# Editing an antibody Fv against acylphosphatase

An arginine, set where a glycine-rich loop runs into a helix, is the landmark of this site on an acylphosphatase from Bacilli. The binder is an antibody Fv.

Target sequence: MARKTVIMRVTGMVQGVGFRYTTKHLAYKMNISGIVKNLQDGSVEIQAIAEEDDLEKFIEAVKKRPVSISANW

Starting design: VH: EVKLQESGPGLVAPSQSLSITCTVSGFSLTDYHVNWVRQPPGKGLEWLGMILRSGQTAYNSALKSRLSISKDNSKSQVFLKMNSLQTDDTARYYCARATNDDEPIAIEYWGQGTSVTVSS VL: DIELTQSPASLAVSLGQRATISCRASKSLDIWGVNLLFWYQQKPGQPPKLLIYLASKRASGVPDRFWGSGSGTDFTLNIHPVEEEDAATYYCQHAYDYVRTFGAGTKLEIK

In silico complex, binder last:
Amino acid sequence: MARKTVIMRVTGMVQGVGFRYTTKHLAYKMNISGIVKNLQDGSVEIQAIAEEDDLEKFIEAVKKRPVSISANW
Amino acid sequence: EVKLQESGPGLVAPSQSLSITCTVSGFSLTDYHVNWVRQPPGKGLEWLGMILRSGQTAYNSALKSRLSISKDNSKSQVFLKMNSLQTDDTARYYCARATNDDEPIAIEYWGQGTSVTVSS
Amino acid sequence: DIELTQSPASLAVSLGQRATISCRASKSLDIWGVNLLFWYQQKPGQPPKLLIYLASKRASGVPDRFWGSGSGTDFTLNIHPVEEEDAATYYCQHAYDYVRTFGAGTKLEIK
């Protein structure tokens, strides 16, 4: 299976709620490589590298984060 | 050295507005979030709100209609405004910086606080 | 908003003994195995000081006689052995969402 890279930008109120830290922990648990960084405009960038099926599961899990944030993908 | 210094009016009449300035040094307001917390005499801590490094704000739900937090990054100042003060708003008001950069989000560095008394 | 209930409201502990302070959240503070719960110490006339972050991690310069444990809705701060300088009020605080709350505090006295 080919490894793929996905770059996501999460906007809205996503800094100040542990989004970067909890997302890194989730990625570790799901065996996803990459980075999560806060951007100056208040958004968060996620660069994730894994097999396509694993990336799809990771992306869906991040979208289902249990904290109310106003986010656009 | 990280420092935060609150400056406020000391005494405010009921129904008036409170304005407090937090002057910071040793870090940039573009890199760290700042929280406001108050403590009435002899009572516990009450979180008022925060301003994120981005300028986005969040507020205590019970006080949201009376609070405004803003900042001036170039002057290294954070501002708290609270309207319609009553005697139970008497407290020591703190500004405090979150932990380094954007993670984790604990409140690490506190100013000494400034005392505000609401009395006729 | 998430409520944090601390117990006891106060306790008195002999030097060298263990103090255990409880914080219960009205909903789970766990996000993907990370618990967004923090402990602060406040001595009279001083601002609060961060002790424990993310439920169990000690802040810089905090002695190892302080440790936090728990997950989900139930958290504890332990102090062992208790020393004279530990007389203070202890607060839990969450950052689960963008609105924070503190517990009401637990006053520790040395008897």
């Amino acid at each position: 299976m080919a490894r793929k890279t996905v770059i996501m930008r999460v906007t809205g109120m996503v800094q100040g709620v542990g989004f970067r830290y909890t997302t890194k922990h989730l990625a570790y648990k799901m065996n996803i490589s990459g980075i999560v960084k806060n951007l100056q405009d208040g958004s968060v960038e996620i660069q994730a590298i894994a097999e396509e099926d694993d990336l799809e599961k990771f992306i869906e899990a991040v979208k289902k984060r249990p904290v109310s944030i106003s986010a656009n993908w | 050295e990280v420092k935060l210094q609150e400056s406020g009016p000391g005494l405010v009449a009921p129904s008036q507005s409170l304005s407090i300035t937090c002057t910071v040094s040793g870090f940039s307001l573009t890199d760290y979030h700042v929280n406001w917390v108050r403590q009435p005499p002899g009572k516990g801590l009450e979180w008022l709100g925060m301003i994120l490094r981005s300028g986005q704000t969040a507020y205590n739900s019970a006080l949201k209609s009376r609070l405004s937090i803003s900042k001036d990054n170039s002057k290294s100042q954070v501002f708290l405004k609270m309207n319609s003060l009553q005697t139970d708003d008497t407290a020591r008001y703190y500004c405090a910086r979150a932990t380094n950069d954007d993670e984790p989000i604990a409140i690490e560095y506190w100013g000494q606080g400034t005392s505000v008394t609401v009395s006729s | 908003d998430i409520e944090l209930t601390q117990s006891p409201a106060s306790l008195a502990v002999s030097l060298g003994q263990r103090a255990t302070i409880s914080c219960r959240a009205s909903k789970s503070l766990d996000i993907w195995g990370v618990n967004l719960l923090f402990w602060y110490q406040q001595k009279p006339g001083q601002p609060p000081k961060l002790l424990i972050y993310l439920a169990s991690k000690r802040a810089s310069g905090v002695p190892d006689r302080f440790w936090g444990s728990g997950s989900g809705t139930d958290f504890t701060l332990n102090i062992h052995p208790v020393e004279e300088e530990d007389a203070a009020t202890y607060y839990c605080q969450h950052a689960y969402d963008y609105v924070r709350t503190f517990g009401a505090g637990t006053k520790l006295e040395i008897k």

Nothing here comes from a binding experiment: structures and outcomes alike are computed. Binder residues are marked HC (heavy chain) or LC (light chain), and unmarked residues belong to the target. Numbering is sequential along each chain.

At the start, HC L52, HC Q56, HC I105, LC Y98 and LC R100 meet the target loop between G12 and V17, while HC D102 forms a salt bridge with R20. LC I31, LC W32, LC V34 and LC L54 cover the adjoining helix. Each variant is built on the best design so far, called the baseline, and compared with it.

## HC I105G

What happens when an isoleucine in CDR-H3 is cut back to glycine?

Prediction: HC I105G scores above the starting design and becomes the baseline. The isoleucine lies against G16 and V17, whereas glycine makes no lasting contact, and neighbouring HC P104 now settles against G18. Removing bulk may let CDR-H3 fit this side-chain-poor stretch more closely.

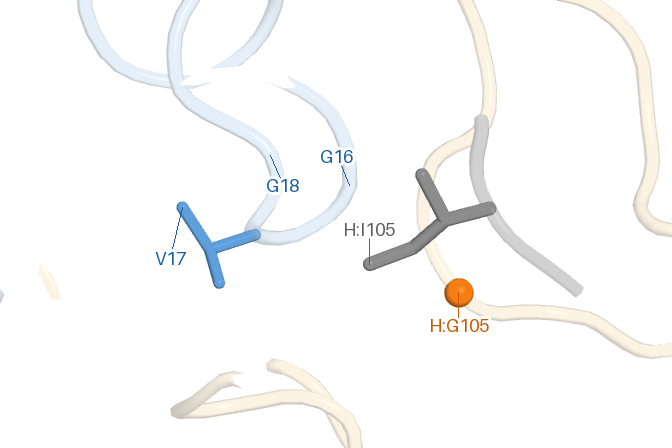
HC I105G beside G16, V17 and G18, with the old side chain gray, the new residue orange and the target's residues blue. Each close-up shows one of several predicted models, with close polar atoms joined by dashes; the description keeps to bonds found in a majority of the models.

## HC Q56I

How does isoleucine fare in place of a CDR-H2 glutamine?

Prediction: HC Q56I is predicted to be harmful. Glutamine hydrogen-bonds to the G12 backbone and rests against M13. Isoleucine cannot make that bond and only grazes M13, which also loses its contact with HC L52. The polar tip probably helps seat this loop.

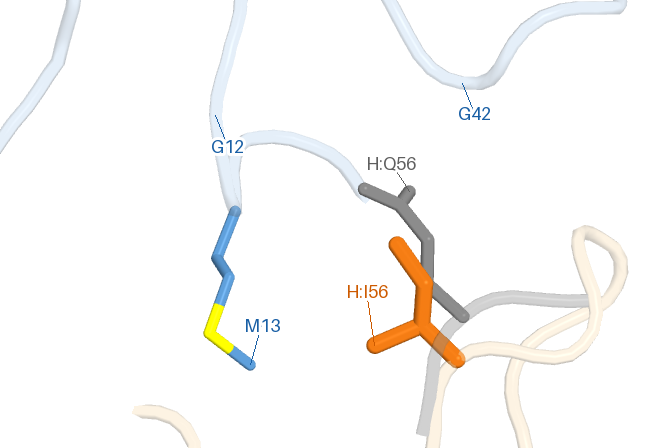
HC Q56I with G12, M13 and G42.

## LC G33L

What follows when a CDR-L1 glycine becomes leucine?

Prediction: LC G33L scores below the baseline. Glycine only skims H25 and K29. Leucine leans on K29, but the hydrogen bond between K29 and the LC W32 backbone disappears. The added nonpolar contact may not repay that loss.

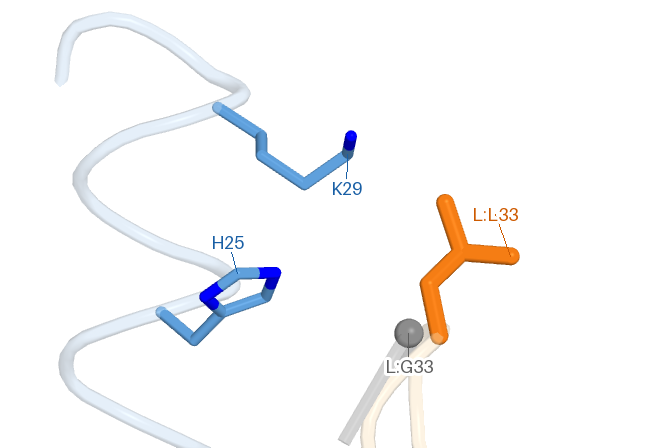
LC G33L with H25 and K29.

## HC L52M

Does it matter whether this CDR-H2 position holds leucine or methionine?

Prediction: HC L52M is predicted to be harmless, though it brings no gain and is not kept. Leucine contacts M13 and Q15, and methionine retains only M13. Nonpolar cover for M13 seems to be the main job here.

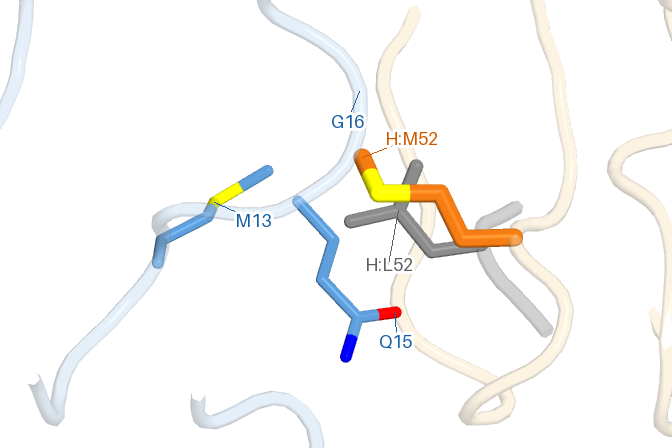
HC L52M with M13, Q15 and G16.

## HC S54N/LC V34I

What comes of slightly larger side chains in both CDR-H2 and CDR-L1?

Prediction: HC S54N/LC V34I scores about level with the baseline, which stays. The asparagine meets G42 more fully than serine does, and isoleucine covers Y21, T22 and H25 just as valine does. Q15 gains hydrogen bonds from HC H33 and HC R53 but loses HC L52, so extra contacts need not mean a better design.

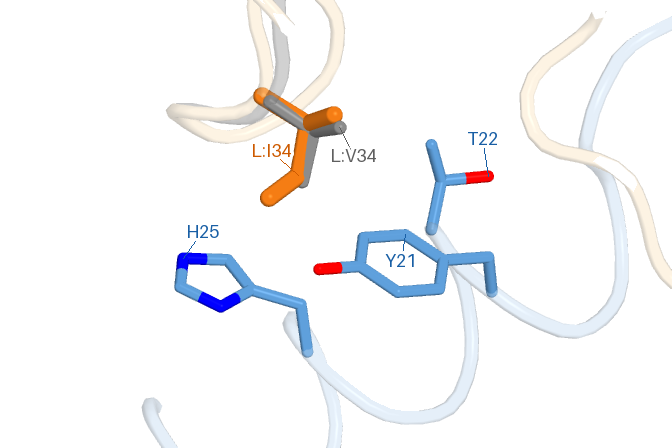
LC V34I with Y21, T22 and H25.

## LC Y96A

What if a CDR-L3 tyrosine is trimmed to alanine?

Prediction: LC Y96A is predicted to be harmful. The tyrosine brushes V17, P66 and V67, while alanine has no consistent partner. LC Y98 also leaves V67, but that happens with harmless HC L52M too. These light contacts explain little; the ring may help shape its own loop.

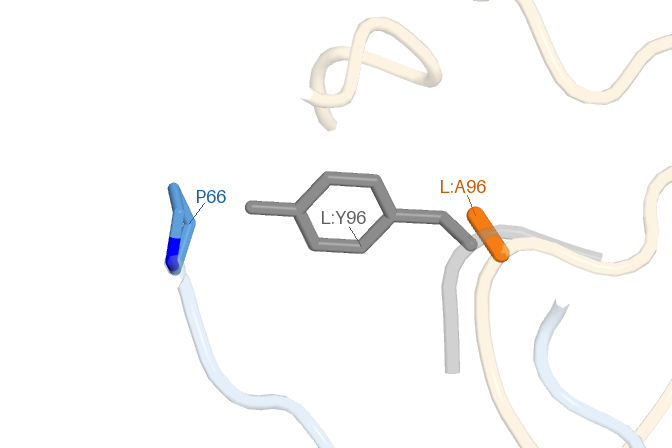
LC Y96A with P66.

## HC R53D

How does the design respond to a charge reversal in CDR-H2?

Prediction: With HC R53D, it scores below the baseline. Arginine lies at the fringe of Q15, N38 and Q40, and aspartate stays marginally in reach of Q15 and N38. LC Y98 trades V67 for contact and a backbone hydrogen bond at Q15. The contacts offer no clear cause for the drop.

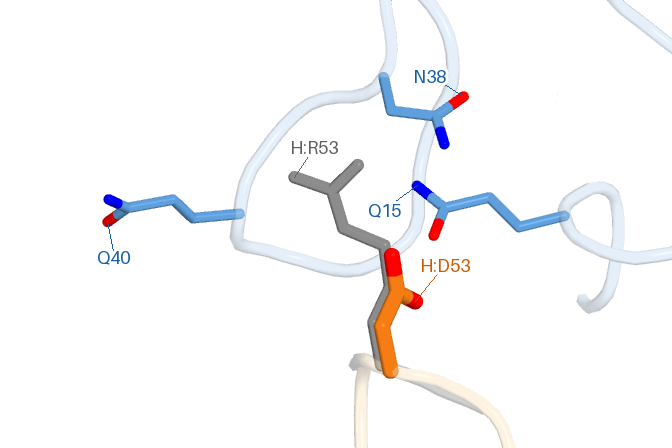
HC R53D with Q15, N38 and Q40.

## HC A58P

What does proline do in place of a CDR-H2 alanine?

Prediction: HC A58P is predicted to be harmless, and the baseline is unchanged. Either residue only grazes M13. HC L52 parts from Q15 and LC Y98 from V67, suggesting that neither contact is essential.

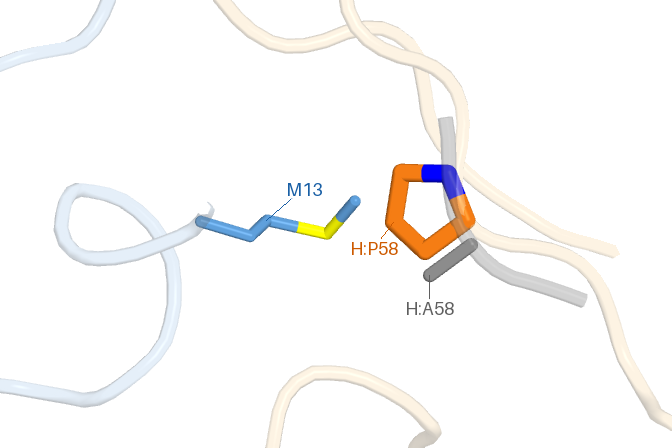
HC A58P with M13.

## HC H33N/HC P104G

What happens when a CDR-H1 histidine becomes asparagine and a CDR-H3 proline becomes glycine?

Prediction: HC H33N/HC P104G is predicted to be helpful, and both edits join the baseline. Where histidine merely skims Q15 and G16, asparagine hydrogen-bonds to their backbone. Glycine loosens the proline's contact with G18, while HC D101 moves against G16 and gains hydrogen bonds to the G16 and V17 backbone.

In exchange, HC D102 loses its salt bridge to R20, LC Y98 its hydrogen bond to the V14 backbone, and HC L52 its contact with Q15. Backbone NH groups in glycine-rich loops often cradle anions, and a more flexible CDR-H3 may let HC D101 enter such a cradle. Neither edit is tried alone, so the credit cannot be divided.

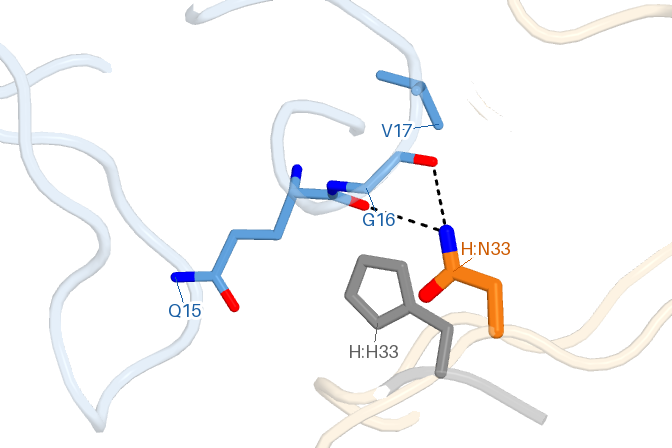
HC H33N with Q15, G16 and V17.

## HC R53D/LC Y98G

How does the CDR-H2 charge reversal fare on this baseline, paired with a tyrosine-to-glycine edit in CDR-L3?

Prediction: HC R53D/LC Y98G scores far below the baseline. By now HC R53 lies along Q15 and hydrogen-bonds to it; aspartate bonds to N38 instead. Glycine removes the tyrosine's cover of M13, and hydrogen bonds from HC N33 to G16 and HC Q56 to G12 vanish. The hold on the target loop appears broadly disturbed, and either edit could be responsible.

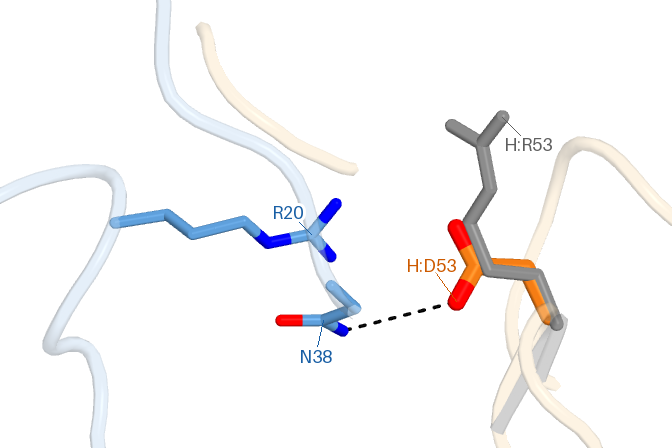
HC R53D with R20 and N38, the old binder laid onto the new pose.

## HC Q56H/HC G105D

What results from histidine in CDR-H2 together with aspartate in CDR-H3?

Prediction: HC Q56H/HC G105D is predicted to be very harmful. Histidine keeps the M13 contact but lacks the bond to G12. Aspartate presses on G16, which glycine only skims, while HC N33 loses its bond to G16 and HC D101 its bond to V17. The returning salt bridge from HC D102 to R20 does not compensate. Crowding at HC 105 would fit the earlier isoleucine result, although the histidine may share the blame.

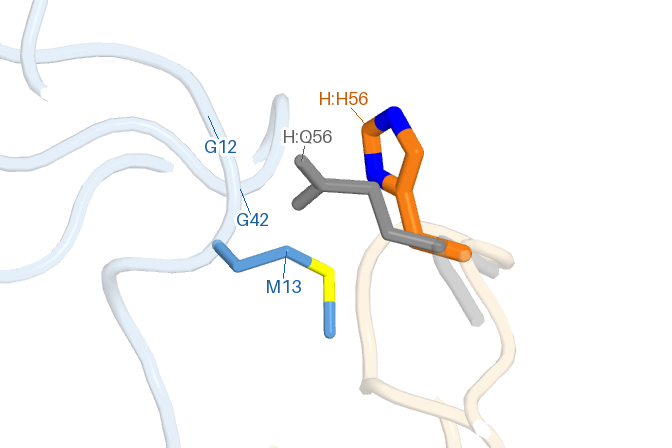
HC Q56H with G12, M13 and G42.

## LC K57N

What if a CDR-L2 lysine becomes asparagine?

Prediction: LC K57N scores below the baseline. A faint contact with Y21 disappears, and elsewhere HC R53 comes close to the like-charged R20. Repulsion could contribute, but its link to this edit is unclear.

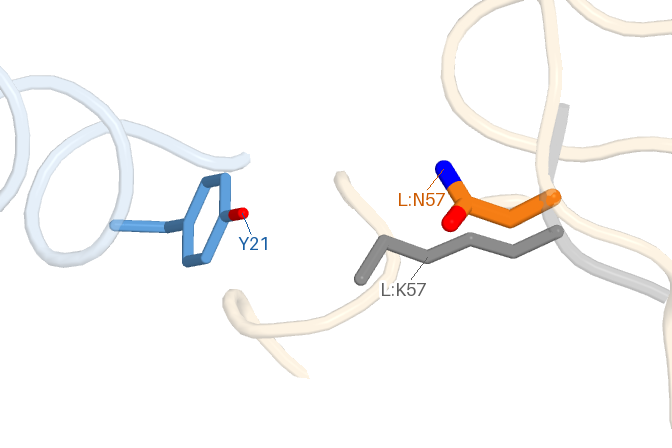
LC K57N with Y21.

## LC K57V/LC R100Y

And if that lysine becomes valine while a CDR-L3 arginine becomes tyrosine?

Prediction: LC K57V/LC R100Y roughly ties with the baseline and is not kept. Valine also loses Y21, and tyrosine brushes V17 as arginine does. LC Y96 gains P66 and LC Y98 gains V67, while HC D101 loses its bond to the F19 backbone. Either the lysine is replaceable or the second edit offsets its loss.

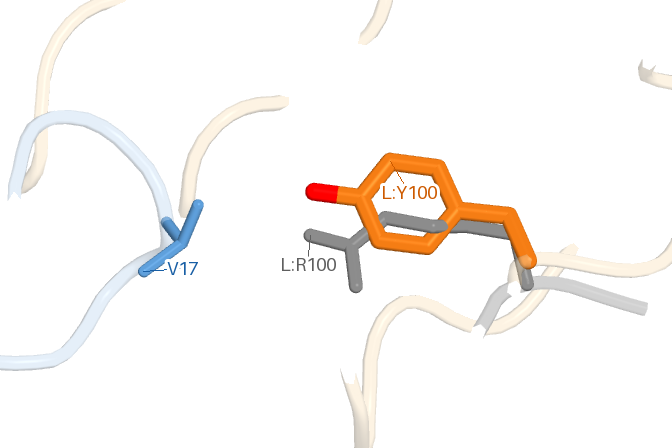
LC R100Y with V17.

## HC L52I/HC R53G

What happens when adjacent CDR-H2 residues become isoleucine and glycine?

Prediction: HC L52I/HC R53G scores far below the baseline. Isoleucine still meets M13, now joined by HC M50, but glycine abandons Q15, and HC Q56 loses its bond to G12. Losing arginine is a plausible cause, given the other variants at that position, though the isoleucine is not tested alone.

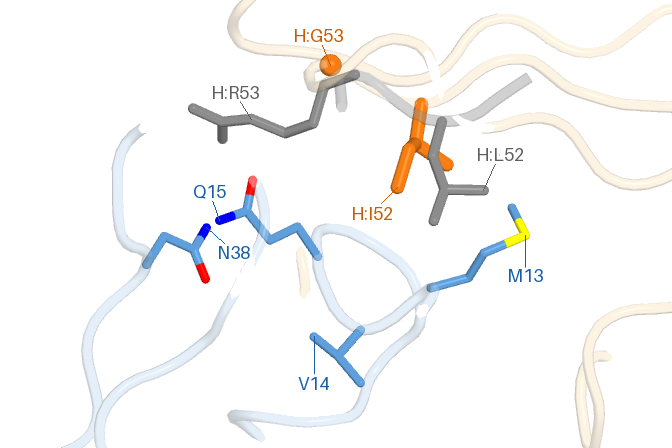
HC L52I/HC R53G with M13, V14, Q15 and N38.

## HC N33R/HC L52E

How do an arginine in CDR-H1 and a glutamate in CDR-H2 fare together?

Prediction: HC N33R/HC L52E is predicted to be strongly harmful. Arginine only grazes Q15 and G16, giving up the asparagine's hydrogen bonds. Glutamate leaves M13 to lie against Q15 and bond to the G16 backbone, while HC D101 loses its bond to G16 and HC Q56 its bond to G12. Gains elsewhere, including HC D102 pairing with R20, fall short. The glutamate may compete with HC D101 for the same backbone.

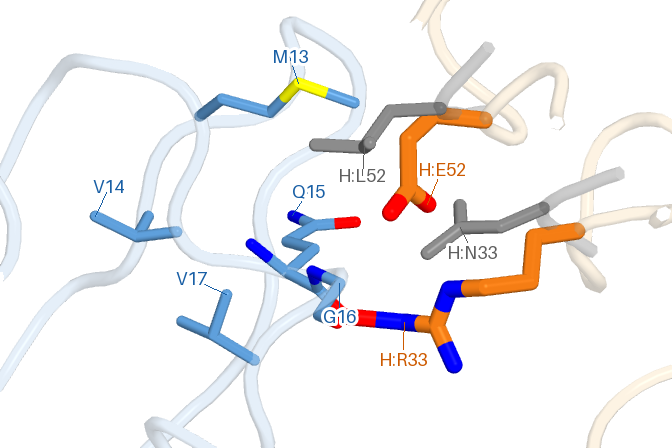
HC N33R/HC L52E with M13, V14, Q15, G16 and V17.

## The resulting design

The best design carries HC H33N/HC P104G/HC I105G. It scores far above the start, and its interface is predicted with moderate confidence.

Final design: VH: EVKLQESGPGLVAPSQSLSITCTVSGFSLTDYNVNWVRQPPGKGLEWLGMILRSGQTAYNSALKSRLSISKDNSKSQVFLKMNSLQTDDTARYYCARATNDDEGGAIEYWGQGTSVTVSS VL: DIELTQSPASLAVSLGQRATISCRASKSLDIWGVNLLFWYQQKPGQPPKLLIYLASKRASGVPDRFWGSGSGTDFTLNIHPVEEEDAATYYCQHAYDYVRTFGAGTKLEIK

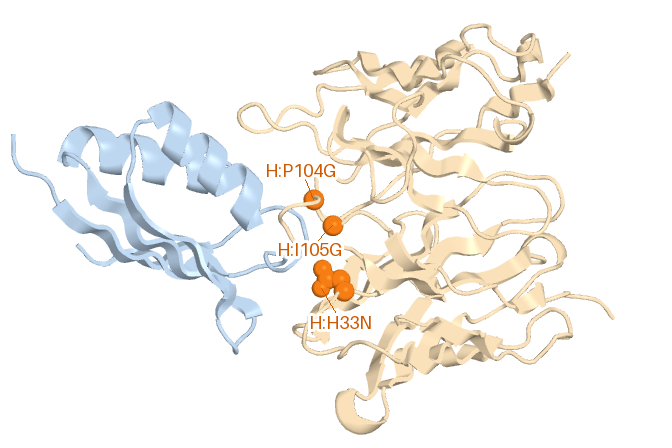
The whole final complex, with the target pale blue, the binder pale orange and the side chains that differ from the start as orange spheres.

## What this target wants

The predictions favor compact polar groups that bond to the backbone of the glycine-rich loop. HC D101 engages G16 through F19 and forms a salt bridge with R20, while HC N33 bonds to Q15 and G16. Glycines at HC 104 and HC 105 appear to give this arrangement room.

Alongside, they favor glutamine at HC 56 for G12, arginine at HC 53 for Q15, and nonpolar surface around M13 from HC L52, HC A58 and LC Y98. On the helical side, LC W32 spans T22, T23, L26, V62 and R65, flanked by LC I31 and LC V34, with LC L54 against Y21. This hydrophobic patch persists but is only lightly tested.

The predictions argue against bulk at HC 105 or LC 33, replacing HC R53 or HC Q56, trimming LC Y96, and asparagine at LC 57. Long charged residues at HC 33 and HC 52 also fare poorly, at least together. A salt bridge gained at the expense of the hydrogen bonds to the loop backbone is predicted to be a poor trade.